The surface this binder covered was a long, partly hydrophobic helix at the end of the target chain, together with the neighboring β-strands and a loop leading into them. The target was COMM domain-containing protein 4 from Hymenoptera, and the binder was an 83-residue minibinder with three helices. All structures and outcomes here were computed, and none was checked by experiment.

Target sequence: MRFRFLGDVDCPDWLLAEIYNLSQMSSSKMKTLGQIVIKSIVDEEIDEEKVNKIAQDSKLEIGELKAIIAALEMIFTSSARNSVSPADLSSELQQLGLPREHSTVISRLHTENCAQISTILTGQSLRLSRLSSIEIVPSESTSPFSKVALKIKTVGDKEKETTINIAQDKLSELFTELKSVRSLMEQVLQ

Starting binder: SGPEEAAARVLGQIDQVLADLEERAIAAFRRPGKRDEAKRLVRRLIRALREYVFVPDDDEDDPIAGNPLARLGQEIEDAYLDN

Predicted complex (target, then binder):
């Protein structure tokens, strides 16, 4: 099954396991952890004293708590990167086994903080160019190619438009390869 | 038109995929022992964008410069593999 908040890929087994752990705590405690995680993303550092205190108060080993924190971080950063709607995020988290109350809390936190998280993620980027728009250009129905106009914005430069042709039978191959590379890169971080 | 809609969907996701790969590459490069695998995956991405996209203009001297999608991926490699 593919999830929009993860960029149209299947949920990794480790994240599914941590979603189960999130479902076993109160939505209030999860909200508190979520706020701490969001603050750590925005500040680009985590308050280890707060993490240790929560581990003591929850009677969790620090490794268990760090795994839950990593899962919340993945949910918030991936949801912000993919600009997922609150409704889709809540629905997809429920499909992964998170109760409705928990899913609503996460969806609300995402909505309230998405813009700030996106700004932080962009500020960490060394990439200067972004794809600002894609348009399909009408073409002859007999062509084996799809013609696509791309607008690319480079920091400090004017937006540029370029037209490319893509073989119609190669689009699924390209998509599959891009998703595979993203999935493999995610595994590098585990 | 089904094929044209599929093309737009794939291409609309490419910038998001590149941003996601960049975030993960930054995190991986900060972890000892993960840098070489991350570099390999970035190079694989650039190869895929170069091999699956047909560029209509003649840019034989630099196929990445003639392929704007490959150029987006190449910026990540230049930032992290040449330092």
């Amino acid at each position: 099954m593919r999830f929009r908040f993860l960029g149209d890929v299947d949920c990794p087994d480790w994240l599914l396991a941590e979603i189960y752990n999130l479902s076993q705590m109160s939505s209030s405690k999860m909200k508190t952890l979520g706020q701490i995680v969001i603050k750590s993303i925005v500040d680009e550092e985590i308050d280890e004293e707060k993490v240790n205190k929560i581990a003591q108060d929850s009677k969790l080993e620090i490794g268990e708590l760090k795994a839950i924190i990593a899962a919340l971080e993945m949910i918030f950063t991936s949801s912000a990167r993919n600009s997922v709607s609150p409704a889709d995020l809540s629905s997809e988290l429920q499909q992964l086994g998170l109760p409705r109350e928990h899913s609503t809390v996460i969806s609300r936190l995402h909505t309230e903080n998405c813009a700030q998280i996106s700004t932080i993620l962009t500020g960490q980027s060394l990439r200067l160019s972004r794809l600002s728009s894609i348009e399909i250009v009408p073409s002859e129905s007999t062509s084996p190619f799809s013609k696509v106009a791309l607008k690319i914005k480079t920091v400090g430069d004017k937006e540029k438009e370029t037209t490319i042709n893509i073989a119609q039978d190669k689009l699924s191959e390209l998509f599959t390869e891009l998703k595979s590379v993203r999935s493999l890169m995610e595994q590098v971080l585990q | 038109s089904g094929p044209e809609e599929a093309a737009a969907r794939v291409l609309g996701q490419i910038d998001q995929v590149l941003a996601d790969l960049e975030e993960r590459a930054i995190a991986a490069f900060r972890r000892p022992g993960k840098r070489d695998e991350a570099k390999r995956l970035v190079r694989r991405l650039i190869r895929a964008l170069r091999e699956y996209v047909f560029v209509p203009d003649d840019d034989e001297d630099d196929p990445i410069a003639g392929n704007p999608l490959a150029r987006l991926g190449q910026e990540i490699e230049d930032a992290y593999l040449d330092n």

Each variant was built from, and compared with, the best design so far, called the parent sequence. Swaps always refer to binder residues.

Carrying A7R/E23M/R44F/F54Y, the binder was predicted to attach less firmly. In the parent sequence, E23 on helix 1 formed a salt bridge with the target's R81, and R44 on helix 2 formed one with its E177. A7 only grazed the target, while the loop residue F54 lay against target F145 and N165. Neither salt bridge could survive these swaps, but the variant could not be placed reliably, so the cause stayed uncertain.

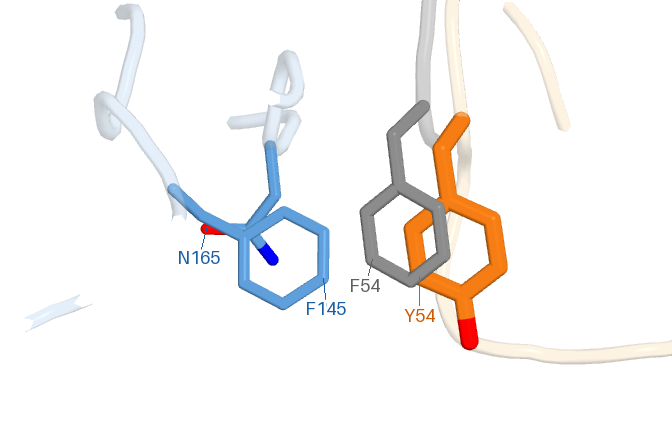
F54Y beside target F145 and N165, with the old side chain in gray, the new one in orange and target residues in blue. The close-ups each come from a single predicted structure, whose polar contacts are dashed; only those that persist from model to model count as bonds in the text.

E22L/L41G was likely detrimental to binding. E22 on helix 1 had hydrogen-bonded to the target's S125 and the backbone of its L126 and R127, and L41 on helix 2 had rested on target L184 and M185. Again no dependable pose emerged. Leucine's side chain cannot make hydrogen bonds, and glycine gives up both bulk and helix stability, so either could have hurt.

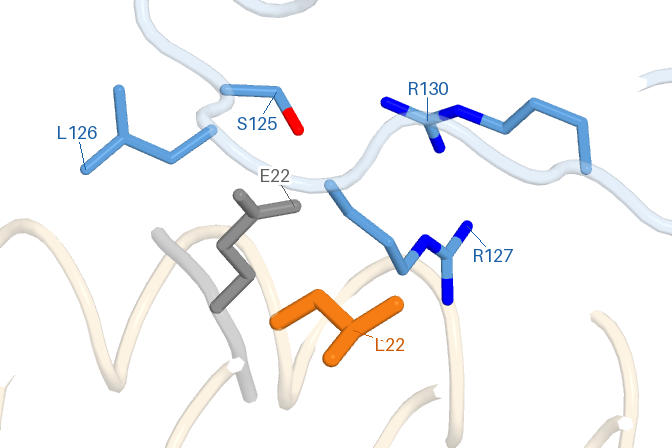
E22L near target S125, L126, R127 and R130, with the variant laid onto the earlier pose.

Variant D20E/A28M showed essentially no change in predicted affinity. Both positions lie on helix 1. The longer E20 kept the salt bridge to target R182, and M28 reached target V188 and L189, which alanine had only brushed. Lost packing at binder L21 and A38 may have offset that gain, and the parent sequence stayed.

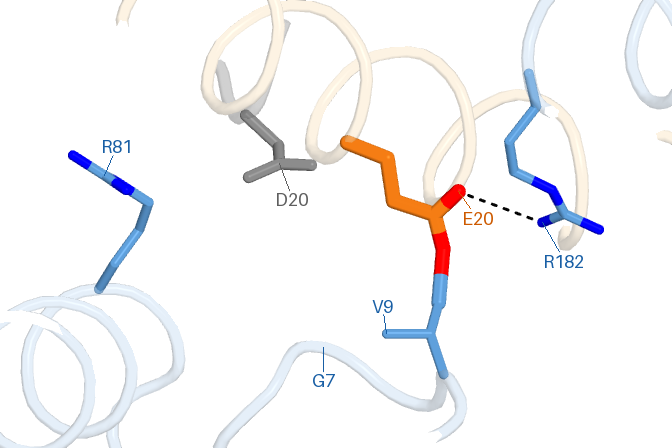
D20E with target R182, R81, G7 and V9.

L69V/E75D appeared inconsequential for modelled binding and was not kept. Both swaps shortened side chains on helix 3. V69 lost leucine's contact with target L150 and I164, and D75 leaned on target L128, giving up glutamate's hydrogen bonds to that loop. Fresh contacts from helix 1, including binder L18 against target L178, may have compensated.

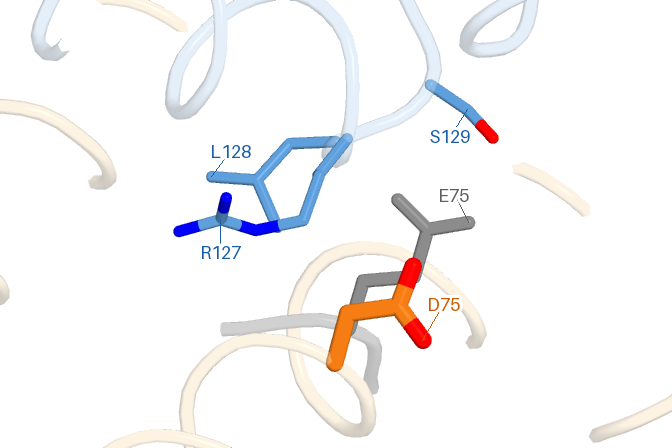
E75D beside target R127, L128 and S129, with the old binder laid onto the new pose.

With R24L/F54E, predicted affinity improved, and this variant became the parent sequence. R24 on helix 1 had formed a salt bridge with target E186. Leucine gave that up and settled against target M185, V188 and L189, a greasy patch that plausibly suits it better than a charged side chain. E54 still touched target F145 and kept the backbone hydrogen bond to N165, so that contact did not need an aromatic ring. The two swaps' contributions could not be separated.

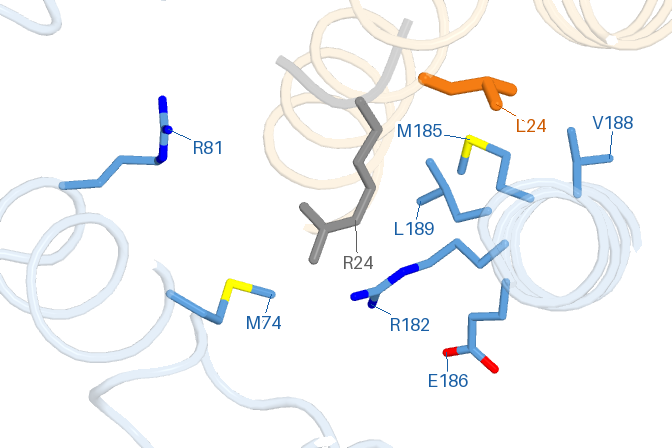
R24L among target residues including M185, E186, V188 and L189.

Carrying A7S/E22Q/L41I/A48I, the binder was expected to hold on more firmly, and all four swaps were carried forward. S7 made contact with target I136. Q22 traded glutamate's salt bridges to target R127 and R130 for packing against L128 and a hydrogen bond to the backbone of S129, suggesting that a neutral polar group could serve here. On helix 2, I41 and I48 kept their predecessors' target partners, L184 and M185 for the former and E177 for the latter.

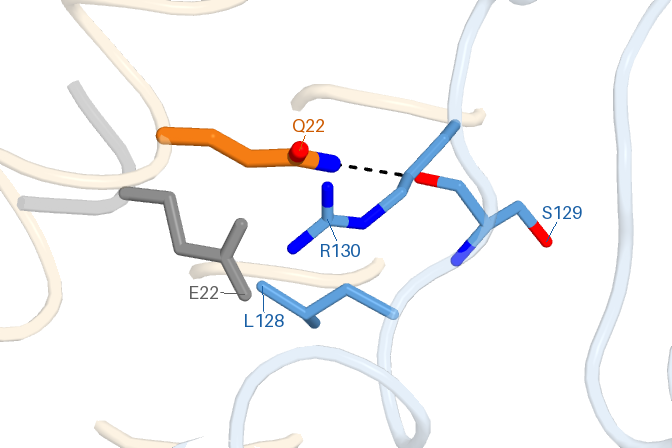
E22Q beside target L128, S129 and R130, with the old binder laid onto the new pose.

A19M/A79R was likely unfavorable for binding relative to this new parent sequence. M19 on helix 1, like the alanine before it, found no lasting partner. R79 on helix 3 pressed against target L128, which alanine had just skimmed. A charge beside a leucine may be a poor match, but the contacts offered no clear explanation.

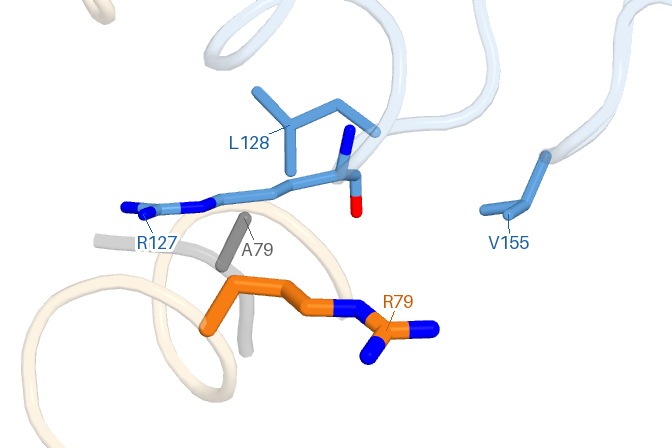
A79R near target R127, L128 and V155, with the old binder laid onto the new pose.

Variant E37Y/R44W/L45G/E75L suffered a large loss in predicted affinity. Y37 stayed on target V188, as glutamate had. W44 spread over target S180, V181 and L184 but lost the salt bridge to E177, and L75 lost the hydrogen bonds to target S129. Position 45 had hardly met the target, though glycine there could have loosened helix 2. Lost polar contacts and a weaker helix may both have contributed.

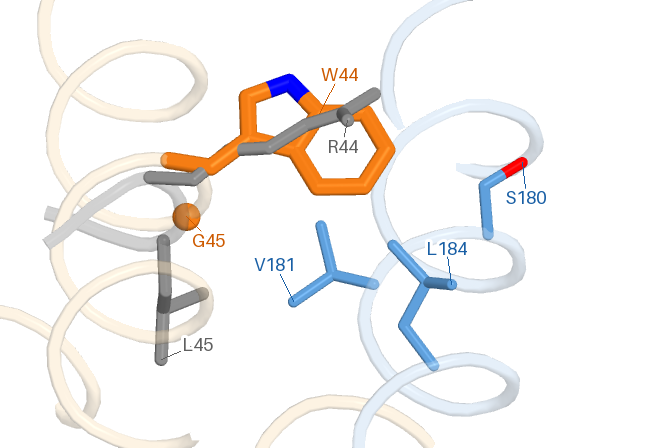
R44W/L45G facing target S180, V181 and L184, with the old binder laid onto the new pose.

S7A/A19M appeared detrimental to computed binding. Returning to alanine at position 7 removed the contact with target I136, while M19 only brushed target L131 and S132. Binder Q22 and Y80 also came away from target L128. The variant seemed to shed useful packing with little in return.

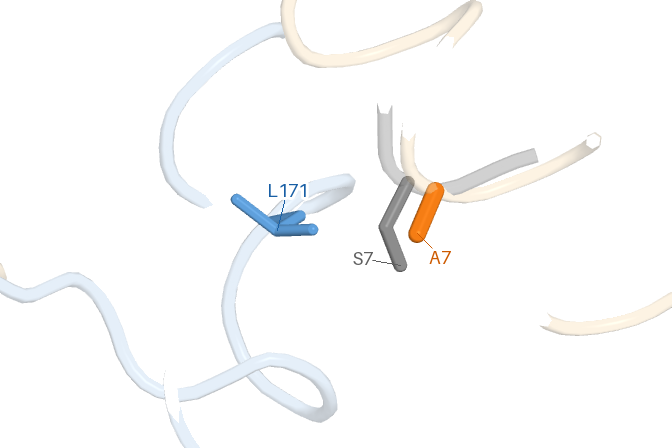
S7A near target L171, with the old binder laid onto the new pose.

With A38I/V53E, predicted affinity worsened sharply. A38 on helix 2 had sat against target M185, whereas the bulkier isoleucine met V188, and the binder shifted on the target. In the loop, V53 had touched target I164, and glutamate made no stable contact. Crowding at 38 and a charge facing a hydrophobic strand residue were both plausible causes.

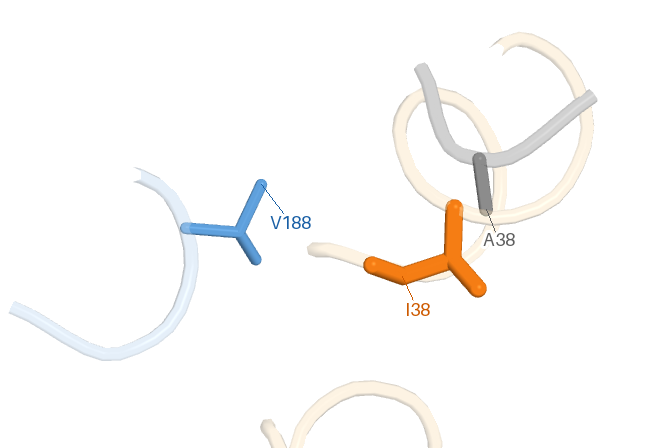
A38I against target V188, with the old binder laid onto the new pose.

Carrying R44L/Y52W, the binder was predicted to grip less firmly. L44 kept target V181 but lost L184 and the salt bridge to E177. At the end of helix 2, W52 covered the same target residues as tyrosine, with its hydrogen bond moving from E173 to E177. Nearby, binder E54 lost its backbone hydrogen bond to target N165, perhaps because the larger ring disturbed the loop.

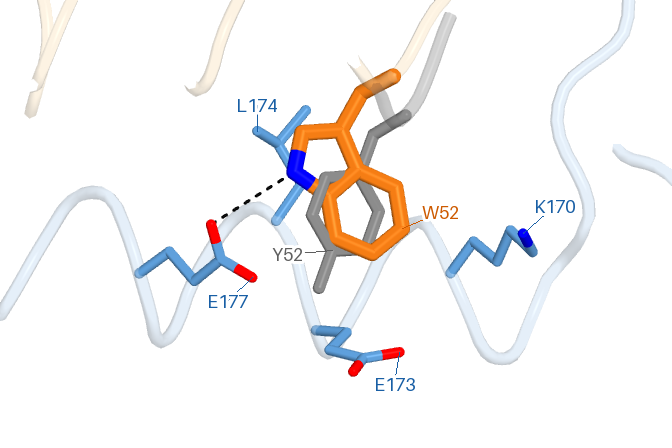
Y52W among target K170, E173, L174 and E177, with the old binder laid onto the new pose.

A28L/R44M was likely to weaken binding. L28 added target V188 to alanine's contact with L189. M44 preserved arginine's packing on target V181 and L184 but could not pair with E177. This hinted that arginine's polar tip mattered as well as its greasy stem, although binder I14 also lost touch with target L178.

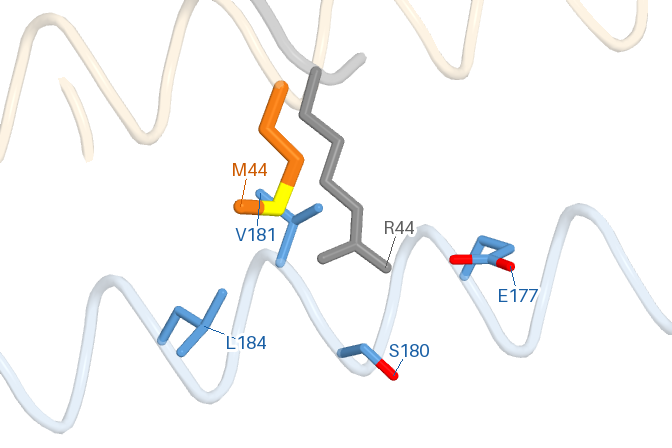
R44M facing target E177, S180, V181 and L184.

Variant L18A/R44I showed a large drop in modelled affinity. Shrinking L18 on helix 1 removed its contact with target L178. The short, branched I44 scarcely reached target V181 and L184, and target E177, deprived of its salt bridge, ended up near the binder's similarly charged E51. Thinner packing and charge repulsion probably added together.

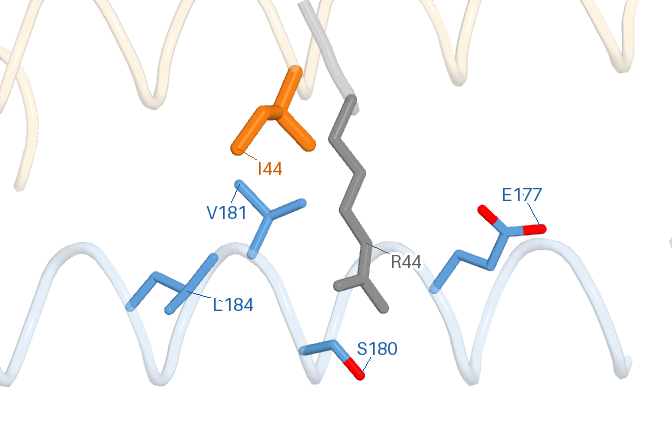
R44I facing target E177, S180, V181 and L184.

A19M/E77I appeared beneficial to predicted binding and became the parent sequence. This time M19 lay along target L131, S132 and S133, and binder Q22 moved onto target R130 and L131, hydrogen-bonding to the latter's backbone. Position 77 on helix 3 had no steady target contact before or after. Since A19M had also featured in two losing variants, its value seemed to depend on context. I77 may have helped indirectly, but the contacts did not show how.

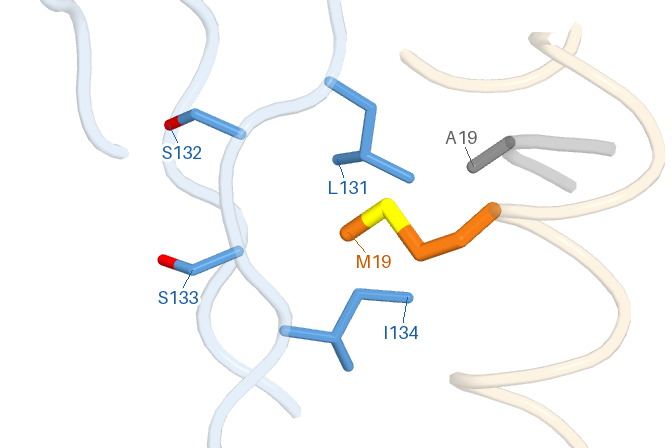
A19M along target L131, S132, S133 and I134.

With I14W/E23T/I26V/E75D, expected affinity worsened. W14 reached the target's strand residue I134 and its neighbor I166 but left L174. The other swaps all shortened side chains. T23 lost the hydrogen bond to target Q116, V26 withdrew from target T119, T122 and R130, and D75 lost the hydrogen bonds to target S129. E75D had been tolerated in an earlier variant, so the helix 1 changes were perhaps the likelier cause.

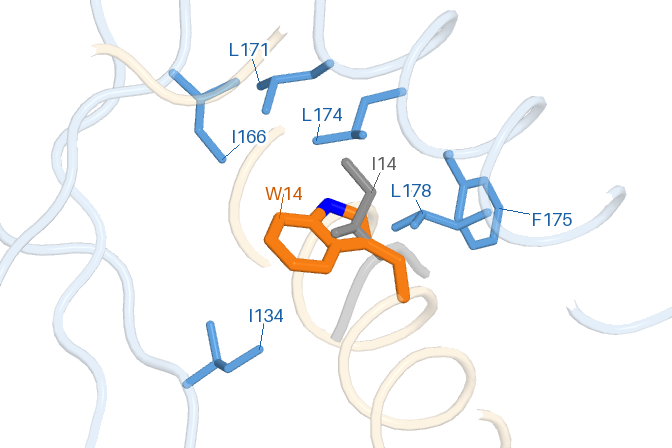
I14W among target I134, I166, L171, L174, F175 and L178.

Carrying L11F/V17I/A27G/L45V, the binder was predicted to attach far less firmly. F11 gained target S146 and I166 but left L171, and I17 lost valine's contacts with target F175 and K179. G27 lost alanine's faint contacts, while V45 sat closer to target V181 than leucine had. Binder M19, Q22 and E23 all lost contacts too, suggesting that extra bulk, or the flexible glycine, had unsettled helix 1.

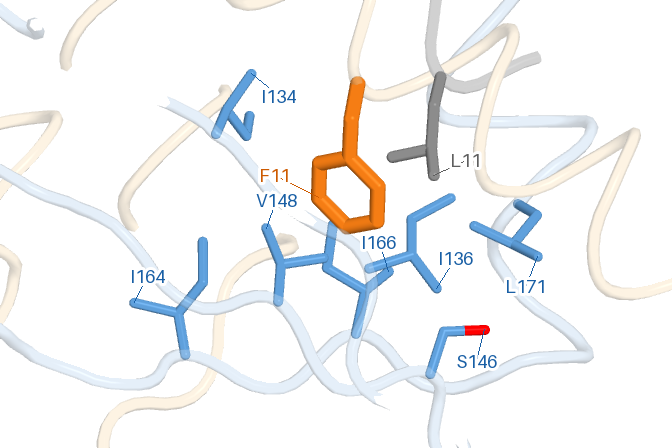
L11F among target residues including I136, S146, V148, I166 and L171.

The best design overall was therefore the A19M/E77I variant, which carried A7S/A19M/E22Q/R24L/L41I/A48I/F54E/E77I relative to the start. It was predicted to bind far better than the starting binder, with a confidently modelled interface.

Final binder: SGPEEASARVLGQIDQVLMDLQELAIAAFRRPGKRDEAKRIVRRLIRILREYVEVPDDDEDDPIAGNPLARLGQEIIDAYLDN

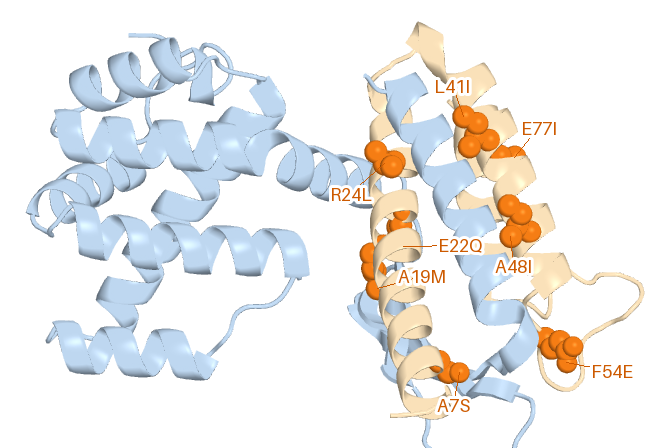
The final complex, with the target in pale blue, the binder in pale orange and side chains that differ from the start as orange spheres.

For this target, the predictions favored a hydrophobic stripe of medium-sized side chains along its terminal helix. Binder L11, I14, V17, L18 and L21 covered the target from L171 to R182, while L24, a small A38 and I41 gathered around target M185. On the strands, they favored hydrophobic residues at binder positions 53, 68, 69 and 72, with methionine at 19 when it could reach target L131 to S133. Binder I26 added packing against target T119 and T122.

Around that core, they favored polar partners: an acid at 20 for target R182, glutamine at 22 for the target backbone, glutamate at 23 for target Q116, tyrosine at 52 for target E173, and a loop backbone at 54 that could pair with target N165. Position 44 seemed to want a long side chain with a polar tip, since arginine reached target E177 or, in the final design, S180, and every variant with a hydrophobic replacement fared worse.

The predictions argued against glycine in the helices, larger residues at 11, 14 and 38, a shorter one at 18 or 26, and a charge at 53. Because swaps always came in groups, each of these preferences is an inference from the combinations tried.